# Side-chain replacements in a minibinder against sulfopyruvate decarboxylase subunit alpha

The target is bacterial sulfopyruvate decarboxylase subunit alpha.

Target sequence: MTDPSWAKHLADILRRNGIRMFATVPDYIVSHVLEHLTADAECRVVTVTREEEGVGLLSGAWLGGRRGALLMQNSGLGNSVNALASLNVASQIPIVLVVSHRGDLGEFNPAQVPMGQAAGPILDALGIRWIKPSSVAELEAQGDGLVKLAYTRRLPVAVLLPPELTGGKQG

Starting binder sequence: GGDDDENRRRTLRRLARRLLDKLDDVREIVREMRELGDDSVDDMLRRSRETVDDPTDARAFRVLVYVFLNYPELYEEVEREVRR

Predicted complex (target, then binder):
């Protein structure tokens, strides 16, 4: 059984690591995290048209002294690859990626499968460290360390949110 | 902290130096955005496409516009350094 508190746990991990700037393209799964973040007056959430735009906005925020996270579906990772490579990786600009992850084991929609299976390999090819916690316990055990690593290395990191953690989208 | 600030400043200098011949355009766009009010990310993207042809340079250009818009004292210090 999925623990419904996963979104609050993730929002708390991001906030206690000093992240206050957030960019997103609307997505059902990440909206649960955003709900907790928009309730906090210290957090700023910006909706962008394309996920790549969030990469640039959050890279600028880091240069200005702010830590940021981009929240998206794994198709948005595909839209961000070139920007992450040519800006964040090449210039050592950290960003935390929060990726709702479907299209892997148990997926019923064939259109979701290619990016669902490609997300990990894409991140590996870019040298982006990532985790895919399947429970709240794993999220809590790994999340702080992952976020801290972004700022230690000044490189992107990613949290993939699988259906085993979030309950997914039935459909 | 101090080491993080120096890394941020070094990175910003590198981006500004890469786009040295476009820094007047960054200043013009920020001035226009302020005069028209709080502009959206979409408007910044449009102006960037009109100003910079190379997509990779356009990404760096948008970052400079964002930094100048939101952190003008930092941007102006770095701009002065790279124009020297």
């Amino acid at each position: 059984m999925t623990d419904p508190s996963w979104a609050k746990h993730l929002a708390d991990i991001l906030r206690r690591n000093g992240i206050r700037m957030f960019a997103t393209v609307p997505d059902y799964i990440v909206s649960h995290v955003l709900e907790h973040l928009t309730a906090d007056a210290e957090c700023r959430v910006v909706t962008v048209t394309r996920e790549e735009e969030g990469v640039g906005l959050l890279s600028g925020a880091w240069l200005g002294g702010r830590r940021g996270a981009l929240l998206m579906q794994n198709s948005g990772l595909g839209n961000s690859v070139n920007a992450l490579a040519s800006l964040n990786v090449a210039s050592q600009i950290p960003i935390v990626l929060v990726v709702s992850h479907r299209g892997d084991l148990g997926e019923f929609n064939p259109a979701q499968v290619p990016m669902g299976q490609a997300a990990g390999p894409i991140l590996d090819a870019l040298g982006i460290r990532w985790i895919k916690p399947s429970s709240v316990a794993e999220l809590e055990a790994q999340g702080d360390g992952l976020v801290k690593l972004a700022y230690t290395r000044r490189l992107p990191v990613a949290v993939l949110l699988p259906p085993e953690l979030t309950g997914g989208k039935q459909g | 902290g101090g080491d993080d600030d120096e890394n941020r400043r070094r990175t910003l200098r590198r981006l500004a130096r890469r786009l040295l011949d476009k820094l007047d355009d960054v200043r013009e766009i920020v001035r226009e955005m302020r005069e028209l009010g709080d502009d959206s990310v979409d408007d910044m993207l449009r102006r960037s496409r009109e100003t910079v042809d190379d997509p990779t340079d356009a990404r760096a250009f948008r970052v400079l516009v964002y930094v100048f818009l939101n952190y003008p004292e930092l941007y102006e210090e770095v701009e002065r350094e790279v124009r020297r």

All structures and binding effects are computed rather than measured, and may be mistaken.

## Contacts around target residues 57–65

Design 1 combines L12M and Y71L. In the starting binder, L12 on helix 1 rests against target L63, and loop residue Y71 covers target G64. The variant is predicted to be a far worse binder. It cannot be placed reliably on the target, so its contacts are unknown. Losing a flat ring over glycine may matter, but the replacements are not separated.

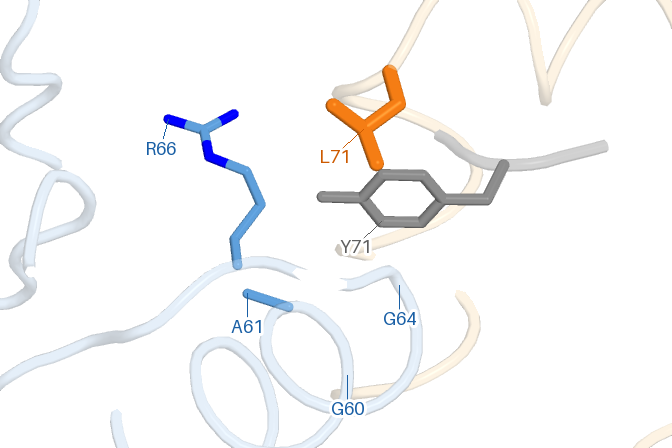
Y71L overlaid on the starting pose near target G60, A61, G64 and R66, with the old side chain gray, the new one orange and target residues blue. Dashes in these pictures mark polar contacts in a single prediction; only those that persist from model to model count as bonds in the text.

Design 2 introduces N7Y and R8Y on helix 1. Binder N7 touches target R154, while R8 hydrogen-bonds to the backbone of target W62 and lies against W62, L63 and G65. The prediction is reduced binding. No dependable pose emerges. Tyrosine may be unable to reproduce the arginine's backbone bond, although N7Y could also contribute.

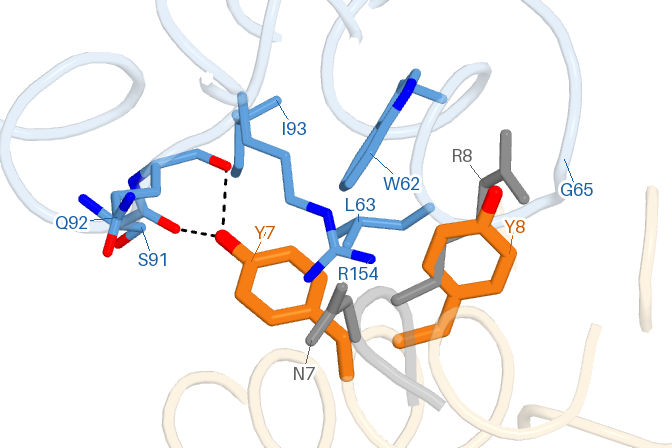
N7Y and R8Y with target W62, L63, G65 and R154.

Design 3 carries L74R on helix 5, where the leucine only grazes target L63 and G64. As a result, predicted affinity decreases. The binding mode is uncertain, and so marginal a contact does not explain the loss.

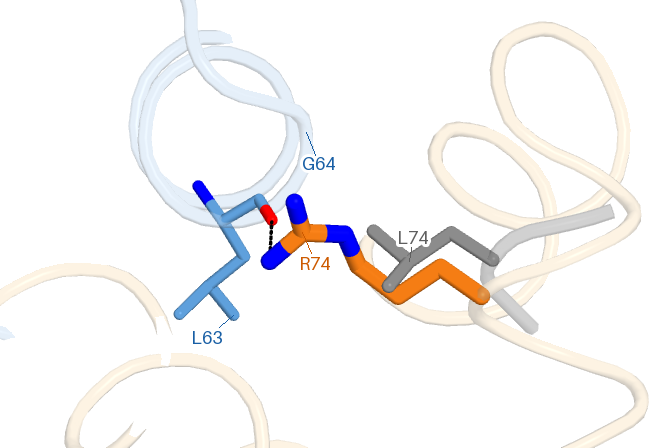
L74R with target L63 and G64.

Design 4 uses R8E to reverse the charge of the residue bonded to the backbone of target W62. The modelled interaction suffers greatly, and no reliable placement is found. Glutamate cannot donate a hydrogen bond to a backbone carbonyl, which plausibly accounts for the loss.

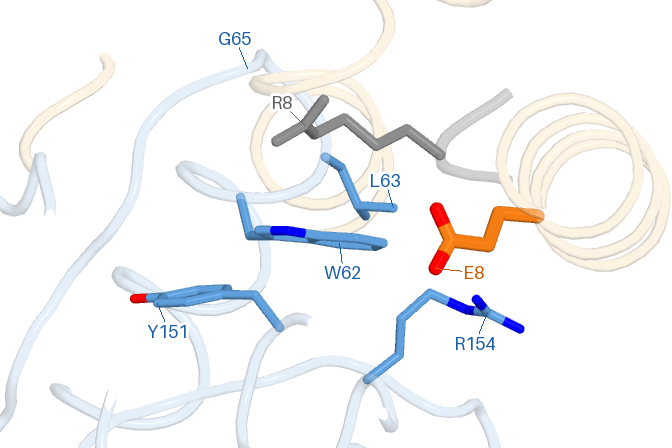
R8E overlaid on the starting pose near target W62, L63 and G65.

Design 5 pairs L12W with Y66V. Binder L12 meets target L63, and Y66 on helix 4 lies across target L57, G60 and A61. The computed outcome is a steep decline in binding, with the new contacts unresolved. Tryptophan may crowd its site, or valine may be too short to cover the tyrosine's patch. The starting binder remains the current lead.

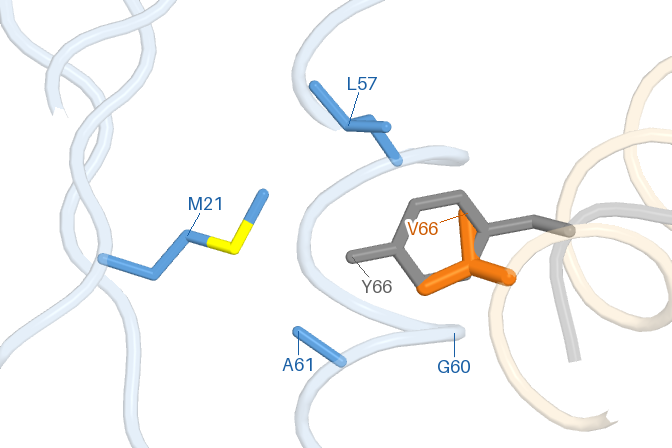
Y66V with target M21, L57, G60 and A61.

## The W62 and L57 surfaces of the target

Design 6 makes N7H and V41Y. Binder N7 touches target R154, and V41 on helix 3 sits against target E53. The variant is predicted to be a better binder. H7 contacts target W62 and R154 and hydrogen-bonds to the Q92 backbone, while Y41 reaches target V46 and L57. Target R154 also gains a backbone hydrogen bond from binder D3 and a salt bridge with binder D4. Both rings appear to reach surface that the shorter residues miss, and this becomes the current lead.

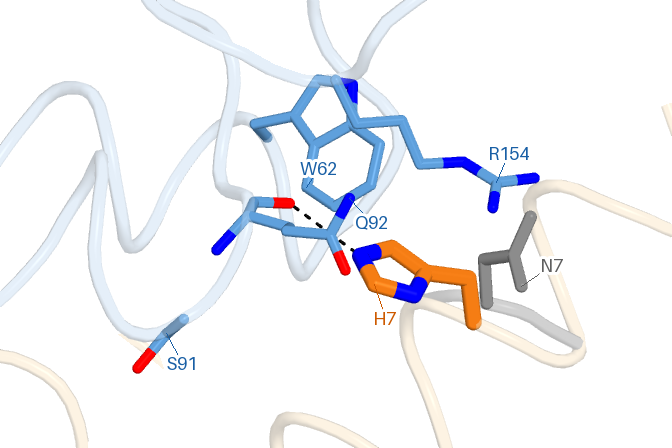
N7H with target W62, S91, Q92 and R154.

Design 7 applies Y66L and Y71L to the tyrosines covering target L57, G60, A61 and G64. The prediction is sharply reduced binding, without a trustworthy pose. Glycine and alanine leave a shallow surface that flat rings probably cover better than branched side chains. Designs 1 and 5 agree, although neither tyrosine is replaced alone.

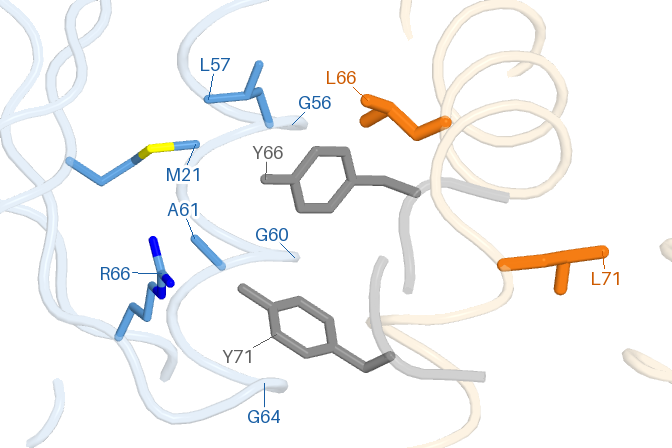
Y66L and Y71L overlaid on the current lead's pose near target L57, G60, A61 and G64.

Design 8 contains only R8W, at the arginine that contacts target W62, L63 and G65. With this replacement, expected affinity falls steeply. The complex is poorly defined, but aromatic bulk seems no substitute for arginine's flexible reach to the target backbone.

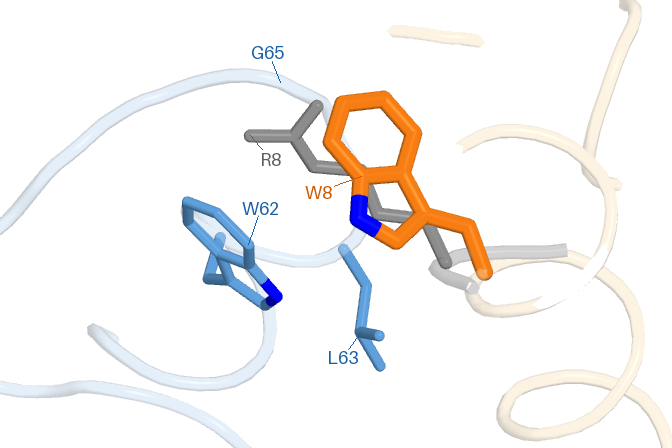
R8W with target W62, L63 and G65.

Design 9 combines R8W, again beside target W62, with Y41F, at the ring resting on target V46 and L57. The predicted interaction suffers badly, and the placement is again uncertain. Because R8W alone produces a large loss, little can be inferred about the Y41 hydroxyl.

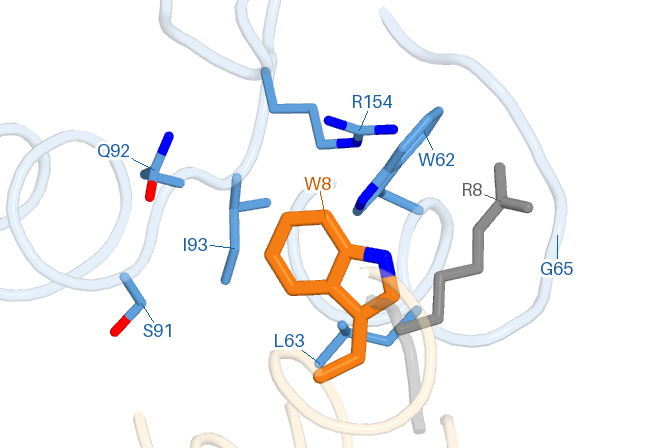
R8W with target W62, L63, G65, I93 and R154.

## Target residues 82–93 and their surroundings

Design 10 places R59L and A60M on helix 4. Binder R59 forms a salt bridge with target E52 and touches N82 and A83, whereas A60 has no persistent contact. The computed outcome is an improvement in binding. L59 settles against target A83 and L87, and M60 brushes S86 and L87. Binder L15 gains contact with target L87 as V63 loses it, and binder T56 hydrogen-bonds to target N82. Nonpolar packing here seems to outweigh the lost salt bridge. Both replacements are carried forward.

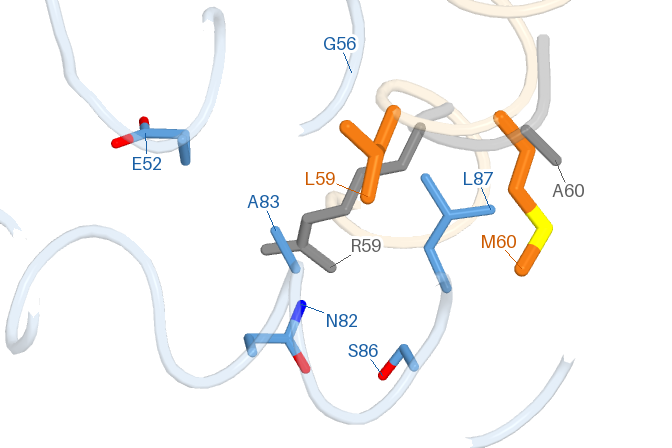
R59L and A60M with target E52, N82, A83, S86 and L87.

Design 11 introduces T11V and R62F. Binder T11 on helix 1 touches target L63 and I93, while R62 on helix 4, originally paired with target E52, has no stable partner in the current lead. The variant is expected to be a better binder. V11 keeps the threonine's contacts and adds target S91, and F62 lies on target G56 and L57. Binder L59 shifts from target L87 to G56, while binder R49 and M60 pack against target E53 and S86, respectively. Either replacement may help by matching nonpolar surface, and both enter the current lead.

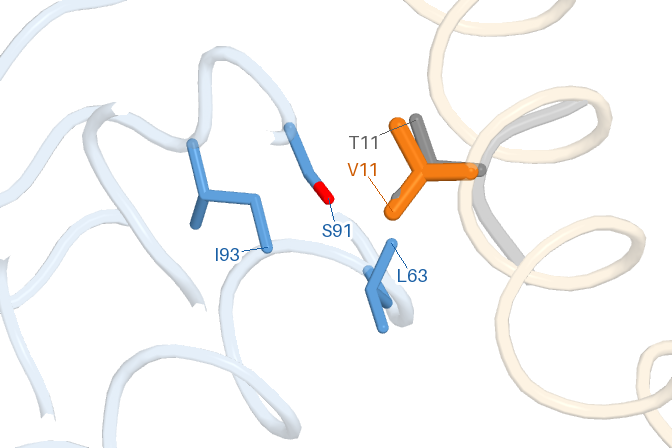
T11V with target L63, S91 and I93.

Design 12 uses V11I to enlarge the residue between target L63, S91 and I93. Predicted affinity holds. I11 has the same partners, while binder R8 loses contact with target G65. The extra carbon appears tolerated without benefit, so V11 stays.

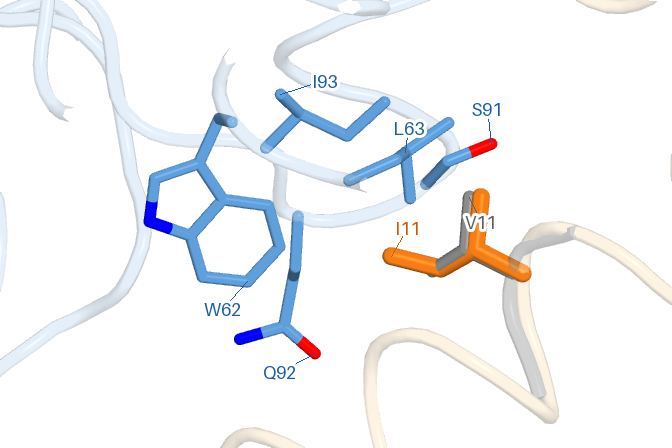
V11I with target L63, S91 and I93.

Design 13 makes D3P and R14G on helix 1. The backbone of binder D3 hydrogen-bonds to target R154, and R14 hydrogen-bonds to target S91. The modelled interaction is essentially unaffected. P3 preserves the backbone bond, presumably because it needs no particular side chain, and G14 loses an apparently dispensable contact. Neither replacement is kept.

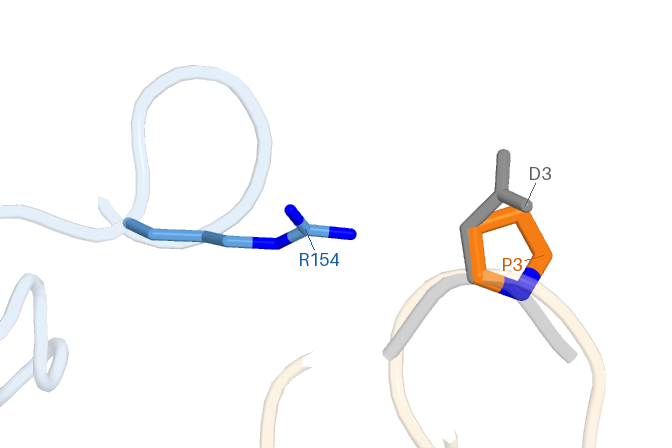
D3P with target R154.

## Binder helix 3 and the interface margins

Design 14 pairs R14L with Y41H. Binder R14 bonds to target S91, while Y41 rests on target V46 and L57 and, in the current lead, hydrogen-bonds to target R44. The computed outcome is no appreciable change in binding. Both hydrogen bonds disappear, as does the contact of binder M60 with target S86, but H41 retains the packing. Ring contact therefore seems more important here than the hydroxyl. Design 11 remains the current lead.

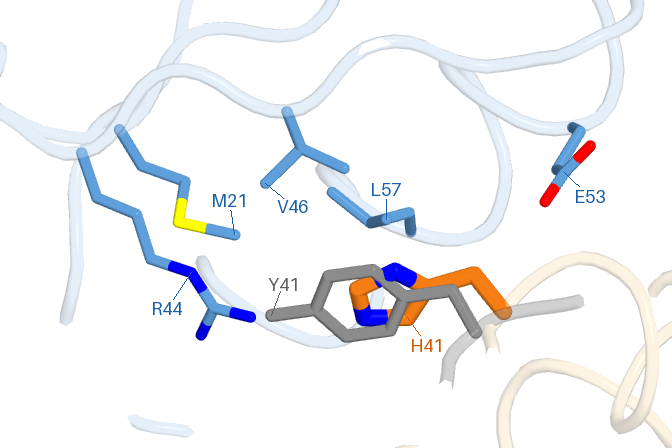
Y41H with target R44, V46 and L57.

Design 15 carries L45Y on helix 3, where leucine lies against target E53. The variant is predicted to be a better binder. Y45 contacts target E52 and E53 and hydrogen-bonds to E52. Binder D42 gains hydrogen bonds to target T49 and, through its own backbone, E53. Binder R49 loses its packing and salt bridge with target E53, and M60 leaves target S86. A hydroxyl-bearing ring probably suits this acidic patch better than leucine, and the variant becomes the current lead.

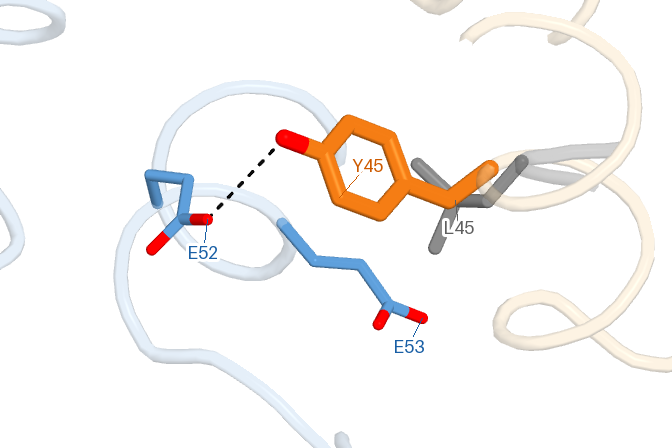
L45Y with target E52 and E53.

Design 16 combines L15V and L74I. Binder L15 on helix 1 contacts target L87, and L74 only skims target L63. The prediction is essentially unchanged binding. V15 has no lasting contact, while I74 meets target G64. These effects may be minor or may cancel, and neither replacement is kept.

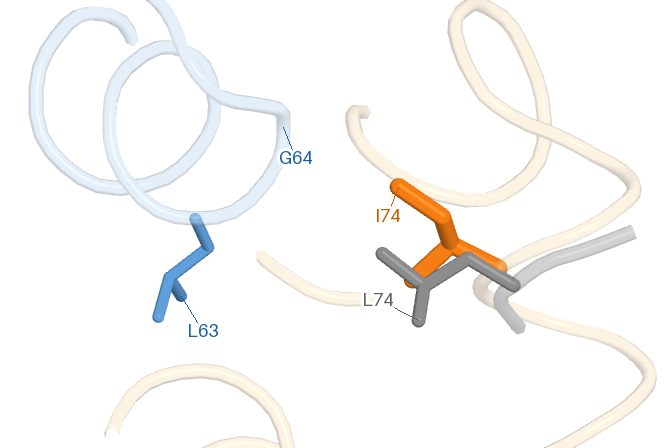
L74I with target L63 and G64.

## The assembled interface

Design 15 is the best overall and is predicted to bind far better than the starting binder. It carries N7H, T11V, V41Y, L45Y, R59L, A60M and R62F.

Final binder sequence: GGDDDEHRRRVLRRLARRLLDKLDDVREIVREMRELGDDSYDDMYRRSRETVDDPTDALMFFVLVYVFLNYPELYEEVEREVRR

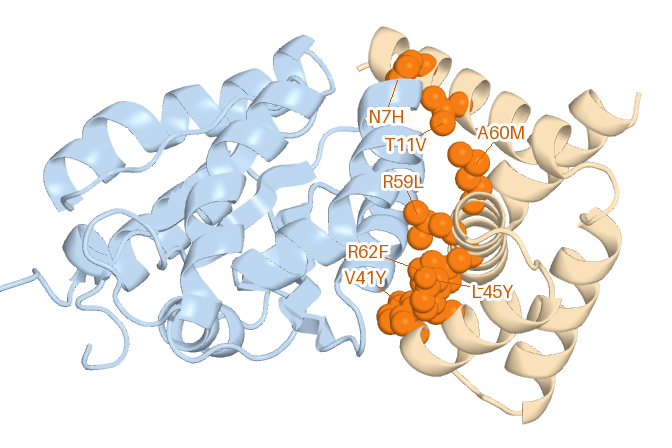
The final complex, with the target pale blue, the binder pale orange and side chains that differ from the start as orange spheres.

On binder helix 1, the predictions favor arginine at position 8 to reach the target W62 backbone, histidine at 7 beside target W62 and R154, and valine or isoleucine at 11 against target L63 and I93. On helix 3, they favor a ring at 41 over target V46 and L57, and tyrosine at 45 to bond with target E52. On helix 4 and the following loop, they favor leucine at 59 near target A83, and aromatic residues at 62, 66 and 71 over target G56, G60 and G64. The preferences at binder positions 8 and 45 rest on single replacements, whereas most others are inferred from pairs.

The predictions disfavor acidic or aromatic residues at binder position 8 and arginine at 74. They also disfavor the combinations that exchange binder Y66 or Y71 for branched aliphatic residues, including those that replace L12 as well.